The binder covers a largely hydrophobic surface near the C-terminal end of the target sequence, made of helices and the loops beside them. The target is an ARMC5-like ARM-repeats domain-containing protein from Timema, and the sequence used here may be a single domain of it.

Target sequence: MSNSGDVSDEVATVLRTLKSTSSSKLYKVLVKLRSLLGGSRDGLCVVESLLQDSESLKEVLKCLEQTNEKLIDVALSLLGQCCYMKEDIRLKVCEYGVIPPLVVILRNMTRDCVLCRASRLVGNLAQTPSVAQQLHSAEIVAPLVTILGTKNTSNSTILMTIRALSWYISAQGYDMFQRITSMPSSGS

The starting design is a two-helix minibinder of 64 residues: MSIEELEEQIKGLEESIERFRELRDAYRSKGDEEKAEYYEEMIEILEKRKREAEEELEEAKRKQ

Backbone model:
């Protein structure tokens, strides 16, 4: 459809800008990309474009390793929504290394809105069992439980963190239990 | 927080606590006390959060 073609061109232009822009302008480019993602007609086009453009997706992931909290926040929002919408992008972001910086964010950052978005991203990732296994191997449970044990955590962050634990356990539950019960005893 | 949201929290906490107890018991039966203790500590945190959510739920119901 012609509208689909026009949206695809707009997304391609934003992704080209993402790959060529300086670090000082990254926030505005990601805000634009998130806006397109949230549009009712544009959202799937953004996800499909990121799936086909590994360089753009990797640039978004690199933003999680920055010190700029605003940049981290918008990148988490973008990744969270993409991973909500399509399983294929969950697989891609894990392949490109989303889990290590996500663990660092959950363990070390104190801004409540960032923890909320990071927890939401964990929950969306955990819906795919192979990704939930990688989250388990990274010991994602400990920082999530710590967030729940922290005084003054907002209600939104509590809800997203419990949701993340629920998806993680549901995806891991029976299989992980079976693996443990079939292991040899670890006695001395 | 709405009654529905509190009920969702409590249900999720109950499911997590039950699963973590199963994991604790499985690791303990295999002699891995370090991992069993790890899950025990997490159960305690989750149980405290559940009690807080239950108190908030009771208060919210009284205000309806």
């Amino acid at each position: 459809m012609s509208n689909s073609g026009d949206v695809s061109d707009e997304v391609a232009t934003v992704l080209r800008t993402l790959k060529s822009t300086s670090s000082s302008k990254l926030y505005k480019v990601l805000v634009k990309l998130r806006s397109l993602l949230g549009g009712s007609r544009d959202g799937l086009c953004v996800v499909e474009s990121l799936l086909q453009d590994s360089e753009s997706l990797k640039e978004v992931l690199k933003c999680l390793e920055q010190t700029n909290e605003k940049l981290i926040d918008v990148a988490l929002s973008l990744l969270g929504q993409c991973c909500y919408m399509k399983e294929d992008i969950r697989l891609k972001v894990c392949e490109y290394g989303v889990i290590p910086p996500l663990v660092v964010i959950l363990r070390n950052m104190t801004r409540d809105c960032v923890l909320c978005r990071a927890s939401r991203l964990v929950g969306n990732l955990a819906q795919t069992p192979s990704v939930a296994q990688q989250l388990h191997s990274a010991e994602i449970v400990a920082p999530l439980v710590t967030i729940l044990g922290t005084k003054n955590t907002s209600n939104s962050t509590i809800l997203m963190t419990i949701r993340a634990l629920s998806w993680y356990i549901s995806a891991q539950g029976y299989d992980m239990f079976q693996r443990i019960t079939s292991m040899p005893s670890s006695g001395s | 927080m709405s009654i529905e949201e509190l009920e969702e929290q409590i249900k999720g906490l109950e499911e997590s606590i039950e699963r973590f107890r199963e994991l604790r018991d499985a690791y303990r039966s295999k002699g891995d006390e370090e991992k069993a203790e790890y899950y025990e500590e997490m159960i305690e945190i989750l149980e405290k959060r559940k009690r807080e959510a239950e108190e908030e739920l009771e208060e919210a119901k009284r205000k309806q």

Every mutation is in the binder, and every residue numbered above 64 belongs to the target. All structures and binding effects here are computed, and only experiments could confirm them.

## Variant 1: E22D, L23E, K30R, R49H

In the starting design, binder E22 lies against target F177, and L23 against M176. K30 hydrogen-bonds to the target backbone at T181, M183 and S186, while R49 bonds to the backbone of L148 and leans on I158. Changing all four is predicted to destabilize the complex. No reliable binding position emerges, and the loss cannot be traced to any one mutation.

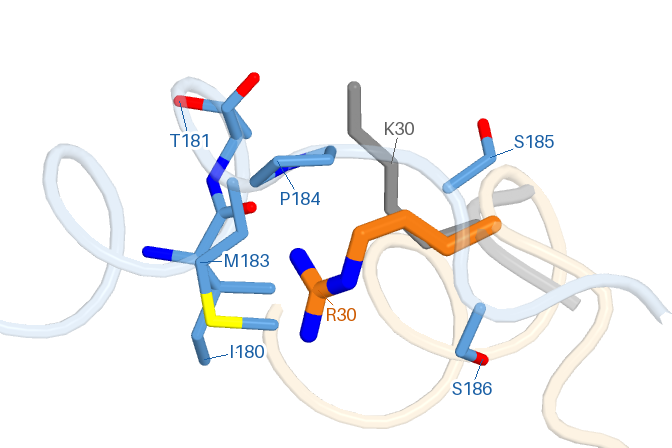
K30R overlaid on the earlier pose near target T181, M183 and S186, with the old side chain gray, the new one orange and target residues blue. Throughout, dashed lines are the polar contacts of just the one model drawn; only those that persist from model to model count as bonds in the text.

## Variant 2: F20E

Binder F20, on helix 1, rests against target V141 and I169. With glutamate in its place, the design is predicted to bind worse than the start. Its placement is uncertain, but a likely reason is that two aliphatic side chains offer a carboxylate nothing in exchange for the water it would lose.

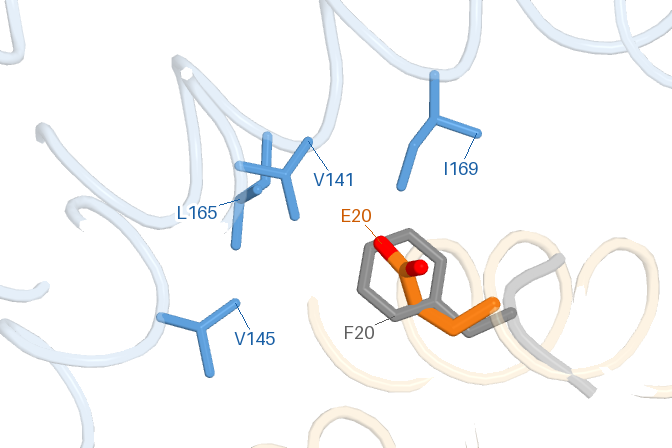
F20E overlaid on the earlier pose, with target V141, V145, L165 and I169.

## Variant 3: F20W, K30L

The ring beside target V141 and I169 grows larger, and leucine replaces the lysine that bonds to T181 and M183. The pair is predicted to destabilize the complex, so the starting design stays. The new contacts are unresolved. Tryptophan may crowd its neighbors, and a leucine side chain cannot donate hydrogen bonds; either could matter.

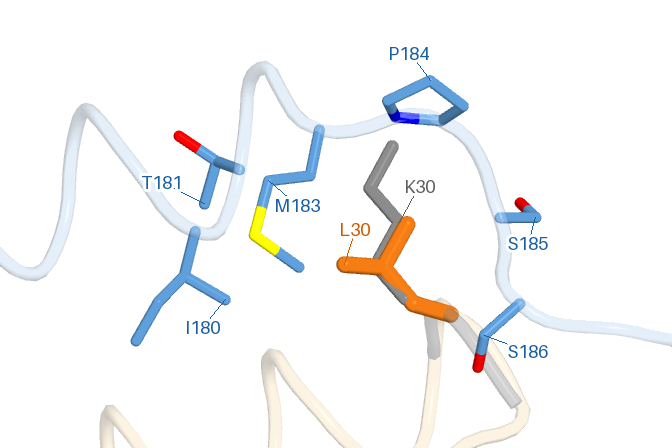
K30L overlaid on the earlier pose, beside target T181, M183, S185 and S186.

## Variant 4: Q9M

On helix 1, binder Q9 sits against target I158 and I162. Methionine here is predicted to stabilize the complex greatly, and this becomes the best design so far. M9 keeps both contacts and adds L159, while binder L46 now meets target L148. A flexible nonpolar chain probably suits this hydrophobic cluster better than an amide of similar length. Q9M is carried forward.

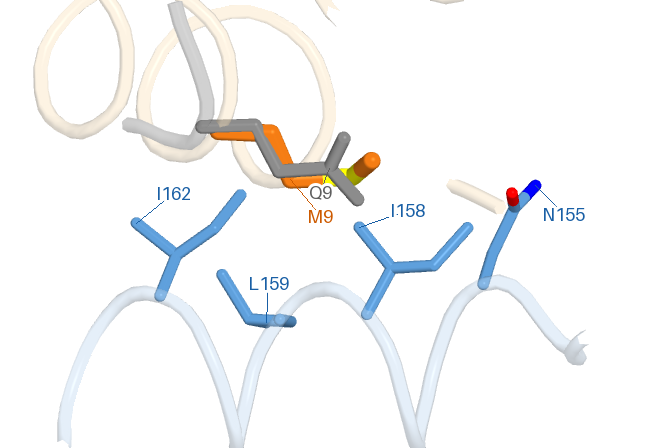
Q9M among target N155, I158, L159 and I162.

## Variant 5: E8D, M42D

Binder E8 touches target L159 and forms a salt bridge with R163, while M42, on helix 2, covers V141, A142 and V145. With aspartate at both positions, predicted binding is far worse than for the Q9M design. The binder has no dependable placement. The shorter acid at position 8 may struggle to reach R163, and the one at 42 would hold a charge against nonpolar surface.

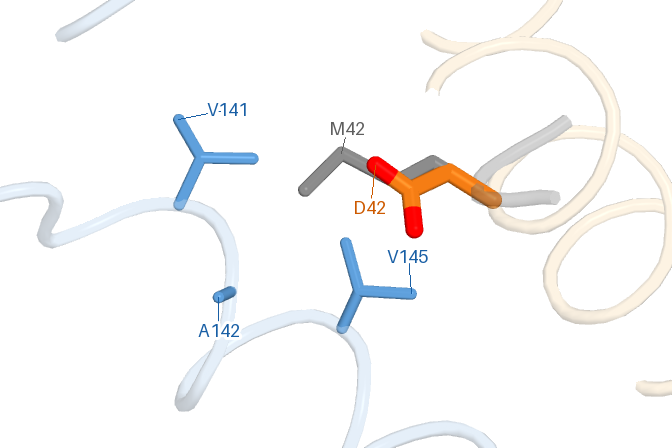
M42D beside target V141, A142 and V145.

## Variant 6: S16K, E22D, S29L, R49Y

Binder S16 only grazes target L165 and I169, as S29 does S185. E22 contacts F177, and R49 bonds to the backbone of L148 and T150. Together the mutations are predicted to destabilize the complex severely. No clear arrangement is found. Losing arginine's hydrogen bonds or placing lysine beside hydrophobic residues could each contribute.

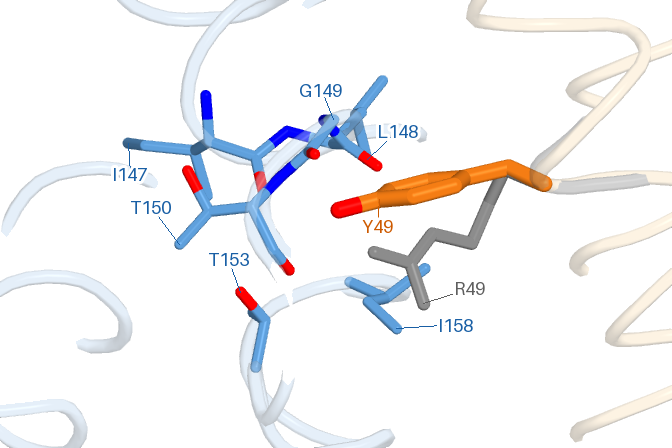
R49Y overlaid on the earlier pose, near target L148, T150 and I158.

## Variant 7: L13I, K30R

Both swaps preserve chemical class: binder L13 touches target I162, and K30 lies along the stretch from I180 to S186. The variant is predicted to bind far worse than the best design so far. I13 still meets I162, but L46 loses L148. R30 bonds to the backbone of I180 and M183, giving up T181, S185 and S186. The broad guanidinium group may fit this loop less well than lysine's compact amine, though L13I could share the cost.

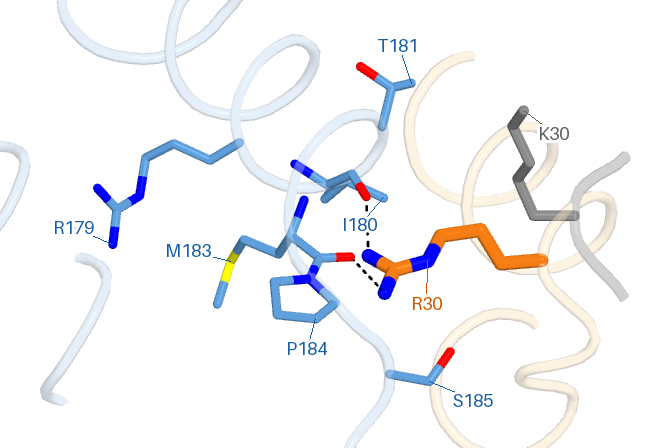
K30R with target I180, T181, M183 and S185.

## Variant 8: Y27W, Y39R

Binder Y27 rests on target I180, and Y39 brushes M176. Replacing both is predicted to destabilize the complex. W27 adds M183 and S16 settles against L165, but R39 finds no lasting partner and K30 loses its packing against S185. These mixed changes do not clearly explain the result.

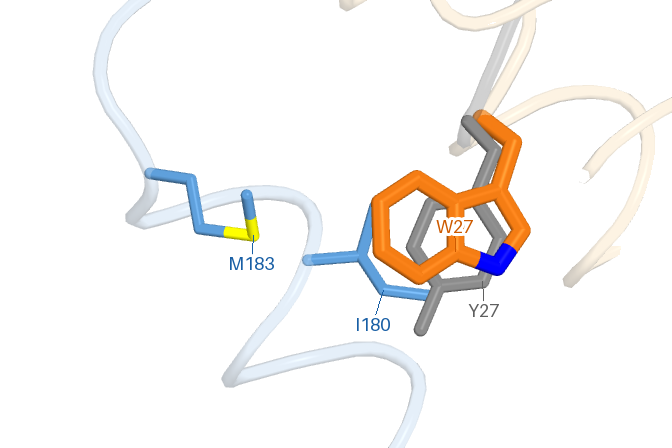
Y27W next to target I180 and M183.

## Variant 9: K30E

This mutation reverses the charge of the lysine that bonds to the backbone of target T181 and M183. Predicted binding is far worse. E30 makes only glancing contact with I180, and the effect spreads along helix 1: E22 loses F177, and A26 loses F177 and I180. Lysine can donate hydrogen bonds to backbone carbonyls and a carboxylate cannot, so K30 probably anchors this end of the helix.

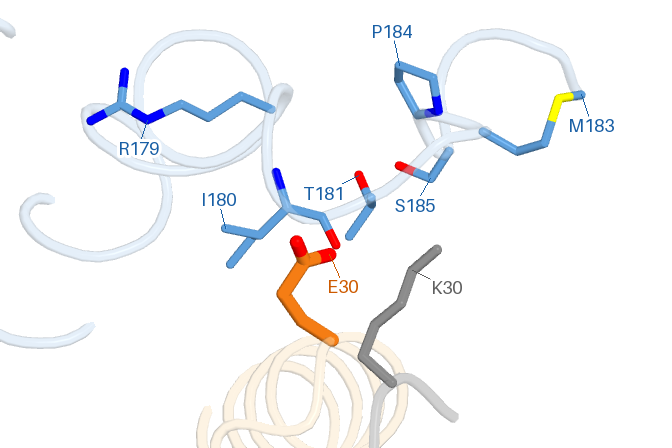
K30E near target I180, T181, M183 and S185.

## Variant 10: E22W

A large aromatic side chain replaces the glutamate lying against target F177. The predicted stability of the complex is essentially unchanged, and the Q9M design is kept. W22 touches only F177, suggesting that the extra bulk finds little more to cover.

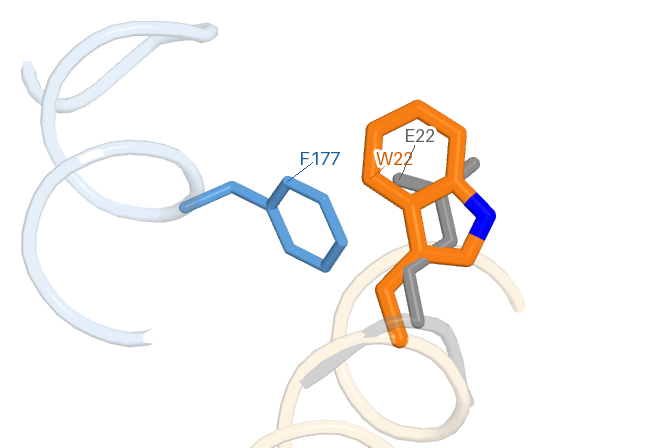
E22W beside target F177.

## Variant 11: M1L, L13I, Y38F, M42D

Binder M1 touches target N155, L13 meets I162, Y38 skims A142, and M42 spans V141, A142 and V145. This set is predicted to destabilize the complex greatly. L1 adds L159 and I13 keeps I162, but F38 has no stable contact and D42 retains only V145. Elsewhere, M9 loses I162, E22 loses F177 and L46 loses L148. M42D, shared with variant 5, is a plausible cause, although L13I has also appeared in a large predicted loss.

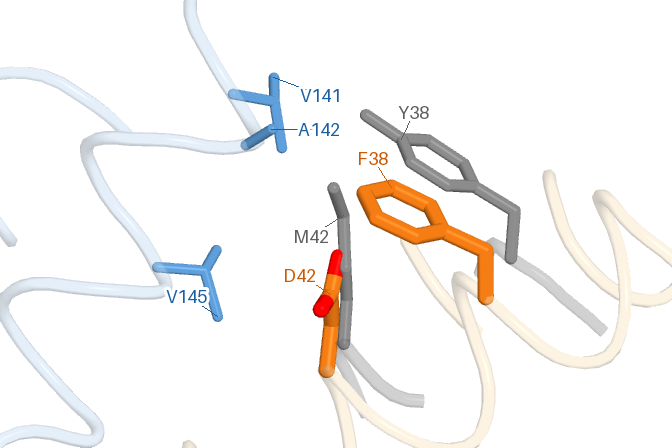
M42D and Y38F with target V141, A142 and V145.

## Variant 12: E5K, M9E, R19S, I45L

Binder E5 contacts target L159, and M9 sits among I158, L159 and I162. R19 lies on I169 and G173, and I45 on V145. The variant is predicted to bind far worse, and its position on the target is unclear. Given variant 4, a charge at position 9 is a likely contributor, but it is not tested alone.

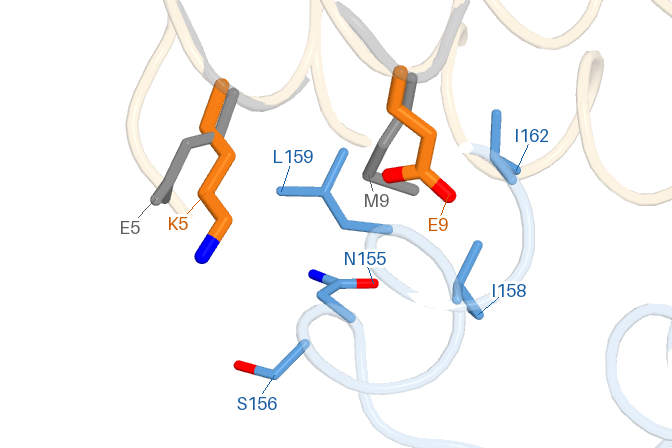
M9E and E5K overlaid on the earlier pose, with target I158, L159 and I162.

## Variant 13: R49N

Binder R49 reaches from helix 2 to the backbone of target L148 and T150, and lies against I158. Asparagine here is predicted to destabilize the complex strongly. N49 keeps only the bond to L148, and L46 loses its contact with that residue; a new bond from Y38 to the A142 backbone does not compensate. Arginine's length probably lets it combine nonpolar packing with several hydrogen bonds.

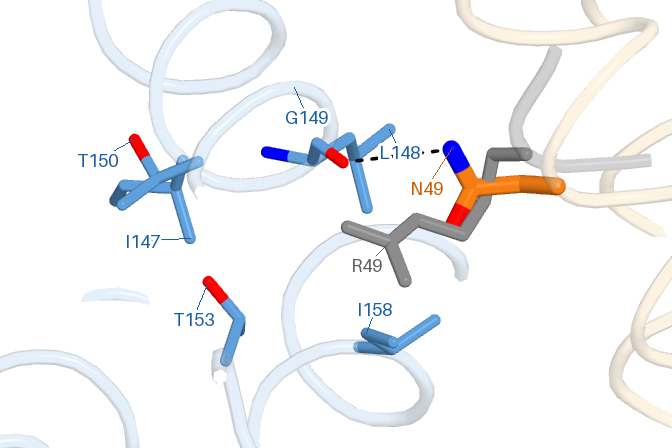
R49N near target L148, G149, T150 and I158.

## Variant 14: S16I, L23Y

Binder S16 scarcely reaches target L165 and I169, while L23 lies on M176 and F177. With both enlarged, the design is predicted to bind better and becomes the best design so far. I16 nestles against I162, L165 and I169, and Y23 adds I180. Nearby, Y27 gains M183 and G31 forms a backbone bond with S186, although K30 loses I180 and L46 loses L148. Fuller coverage of hydrophobic surface is the likely benefit, with neither mutation isolated. Both are carried forward with Q9M.

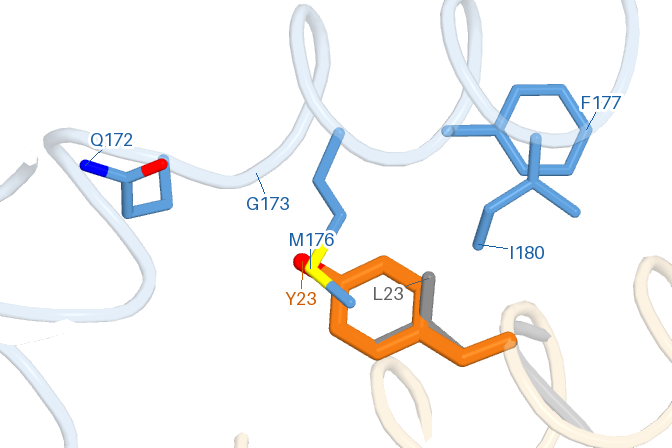
L23Y beside target M176, F177 and I180.

## Variant 15: F20A

Alanine removes the ring that contacts target V141 and I169. Relative to the new best design, the complex is predicted to be far less stable. No trustworthy placement remains. Since alanine adds no charge, the ring's bulk itself appears to matter, and its loss may also help explain F20E.

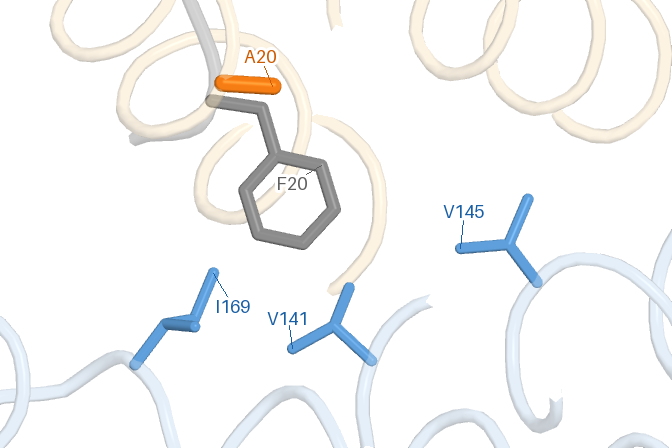
F20A with target V141, V145 and I169.

## Variant 16: I16Y, F20W

Binder I16 touches target I162, L165 and I169, and F20, one helical turn away, touches V141 and I169. Enlarging both is predicted to destabilize the complex sharply. The contacts cannot be assigned, but two big rings may overfill the space around I169. F20W also appears in variant 3, in neither case alone.

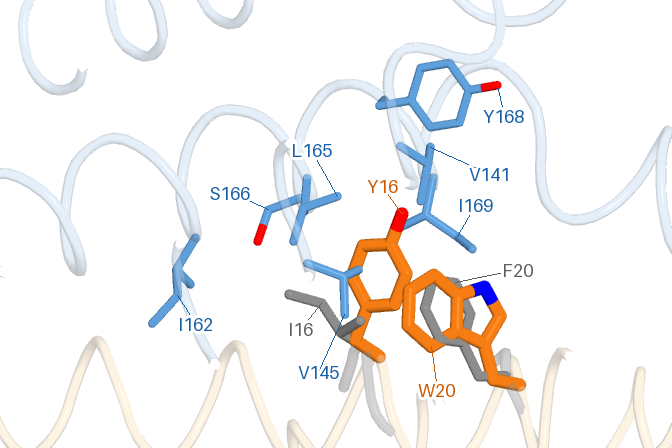
I16Y and F20W among target V141, I162, L165 and I169.

## Variant 17: E5N, E22M, M42R, E55R

Binder E5 touches target L159, E22 meets F177, and M42 covers V141, A142 and V145; E55 has no regular partner on the target. The combination is predicted to bind better than variant 14, and all four mutations are kept. M22 reaches Y174 as well as F177, whereas N5 only brushes L159, R42 keeps just V145, and R55 makes no steady contact. Methionine against two aromatic rings is a plausible gain, but the binder also becomes much less negative, and these effects cannot be separated. Unlike aspartate, arginine at 42 may pack with its stem while holding its charge clear.

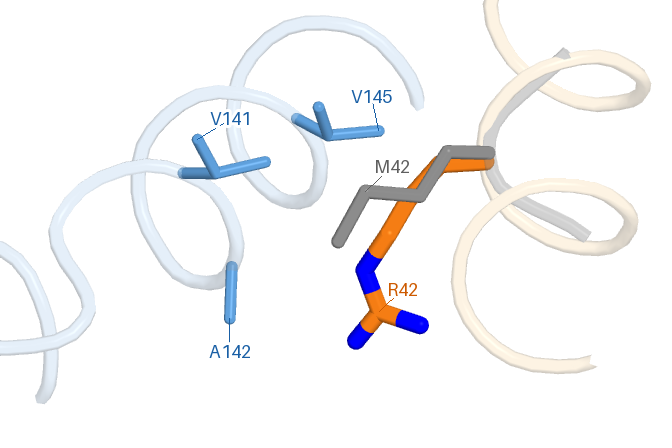
M42R beside target V141, A142 and V145.

## The final design

Variant 17 is the best design overall and is predicted to bind far better than the start, with a confidently modelled interface. It carries E5N, Q9M, S16I, E22M, L23Y, M42R and E55R.

Final sequence: MSIENLEEMIKGLEEIIERFRMYRDAYRSKGDEEKAEYYEERIEILEKRKREAERELEEAKRKQ

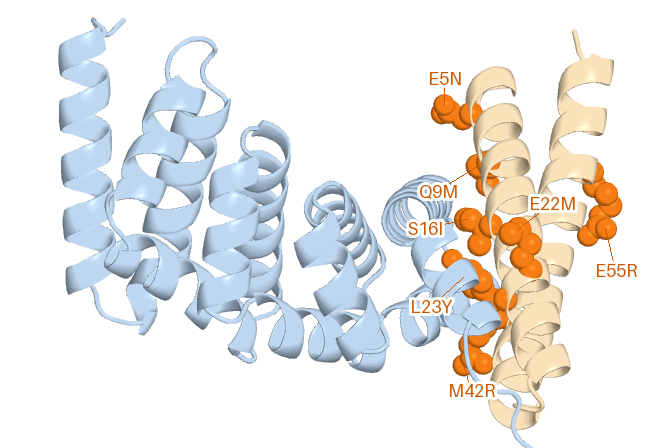
The final complex, with the target pale blue, the binder pale orange and side chains that differ from the start as orange spheres.

## What this target wants

The predictions favor a hydrophobic stripe along binder helix 1. Single mutations support methionine at 9, against target I158, L159 and I162, and phenylalanine at 20, beside V141. Isoleucine at 16 and tyrosine at 23 are favored as a pair, extending the stripe from I162 to I180. Position 22 is more permissive, accepting glutamate, tryptophan or, in combination, methionine. On helix 2, positions 42, 45 and 46 supply aliphatic surface for target V145.

The predictions also favor two long hydrogen-bond donors that grip the target backbone: lysine at 30 for T181 and M183, and arginine at 49 for L148 and T150.

They disfavor alanine or glutamate at 20, glutamate at 30 and asparagine at 49. With less certainty, because these occur only in combinations, they also argue against acids at 9, 23 and 42, larger rings at 16 and 20, and even the conservative swaps L13I and K30R.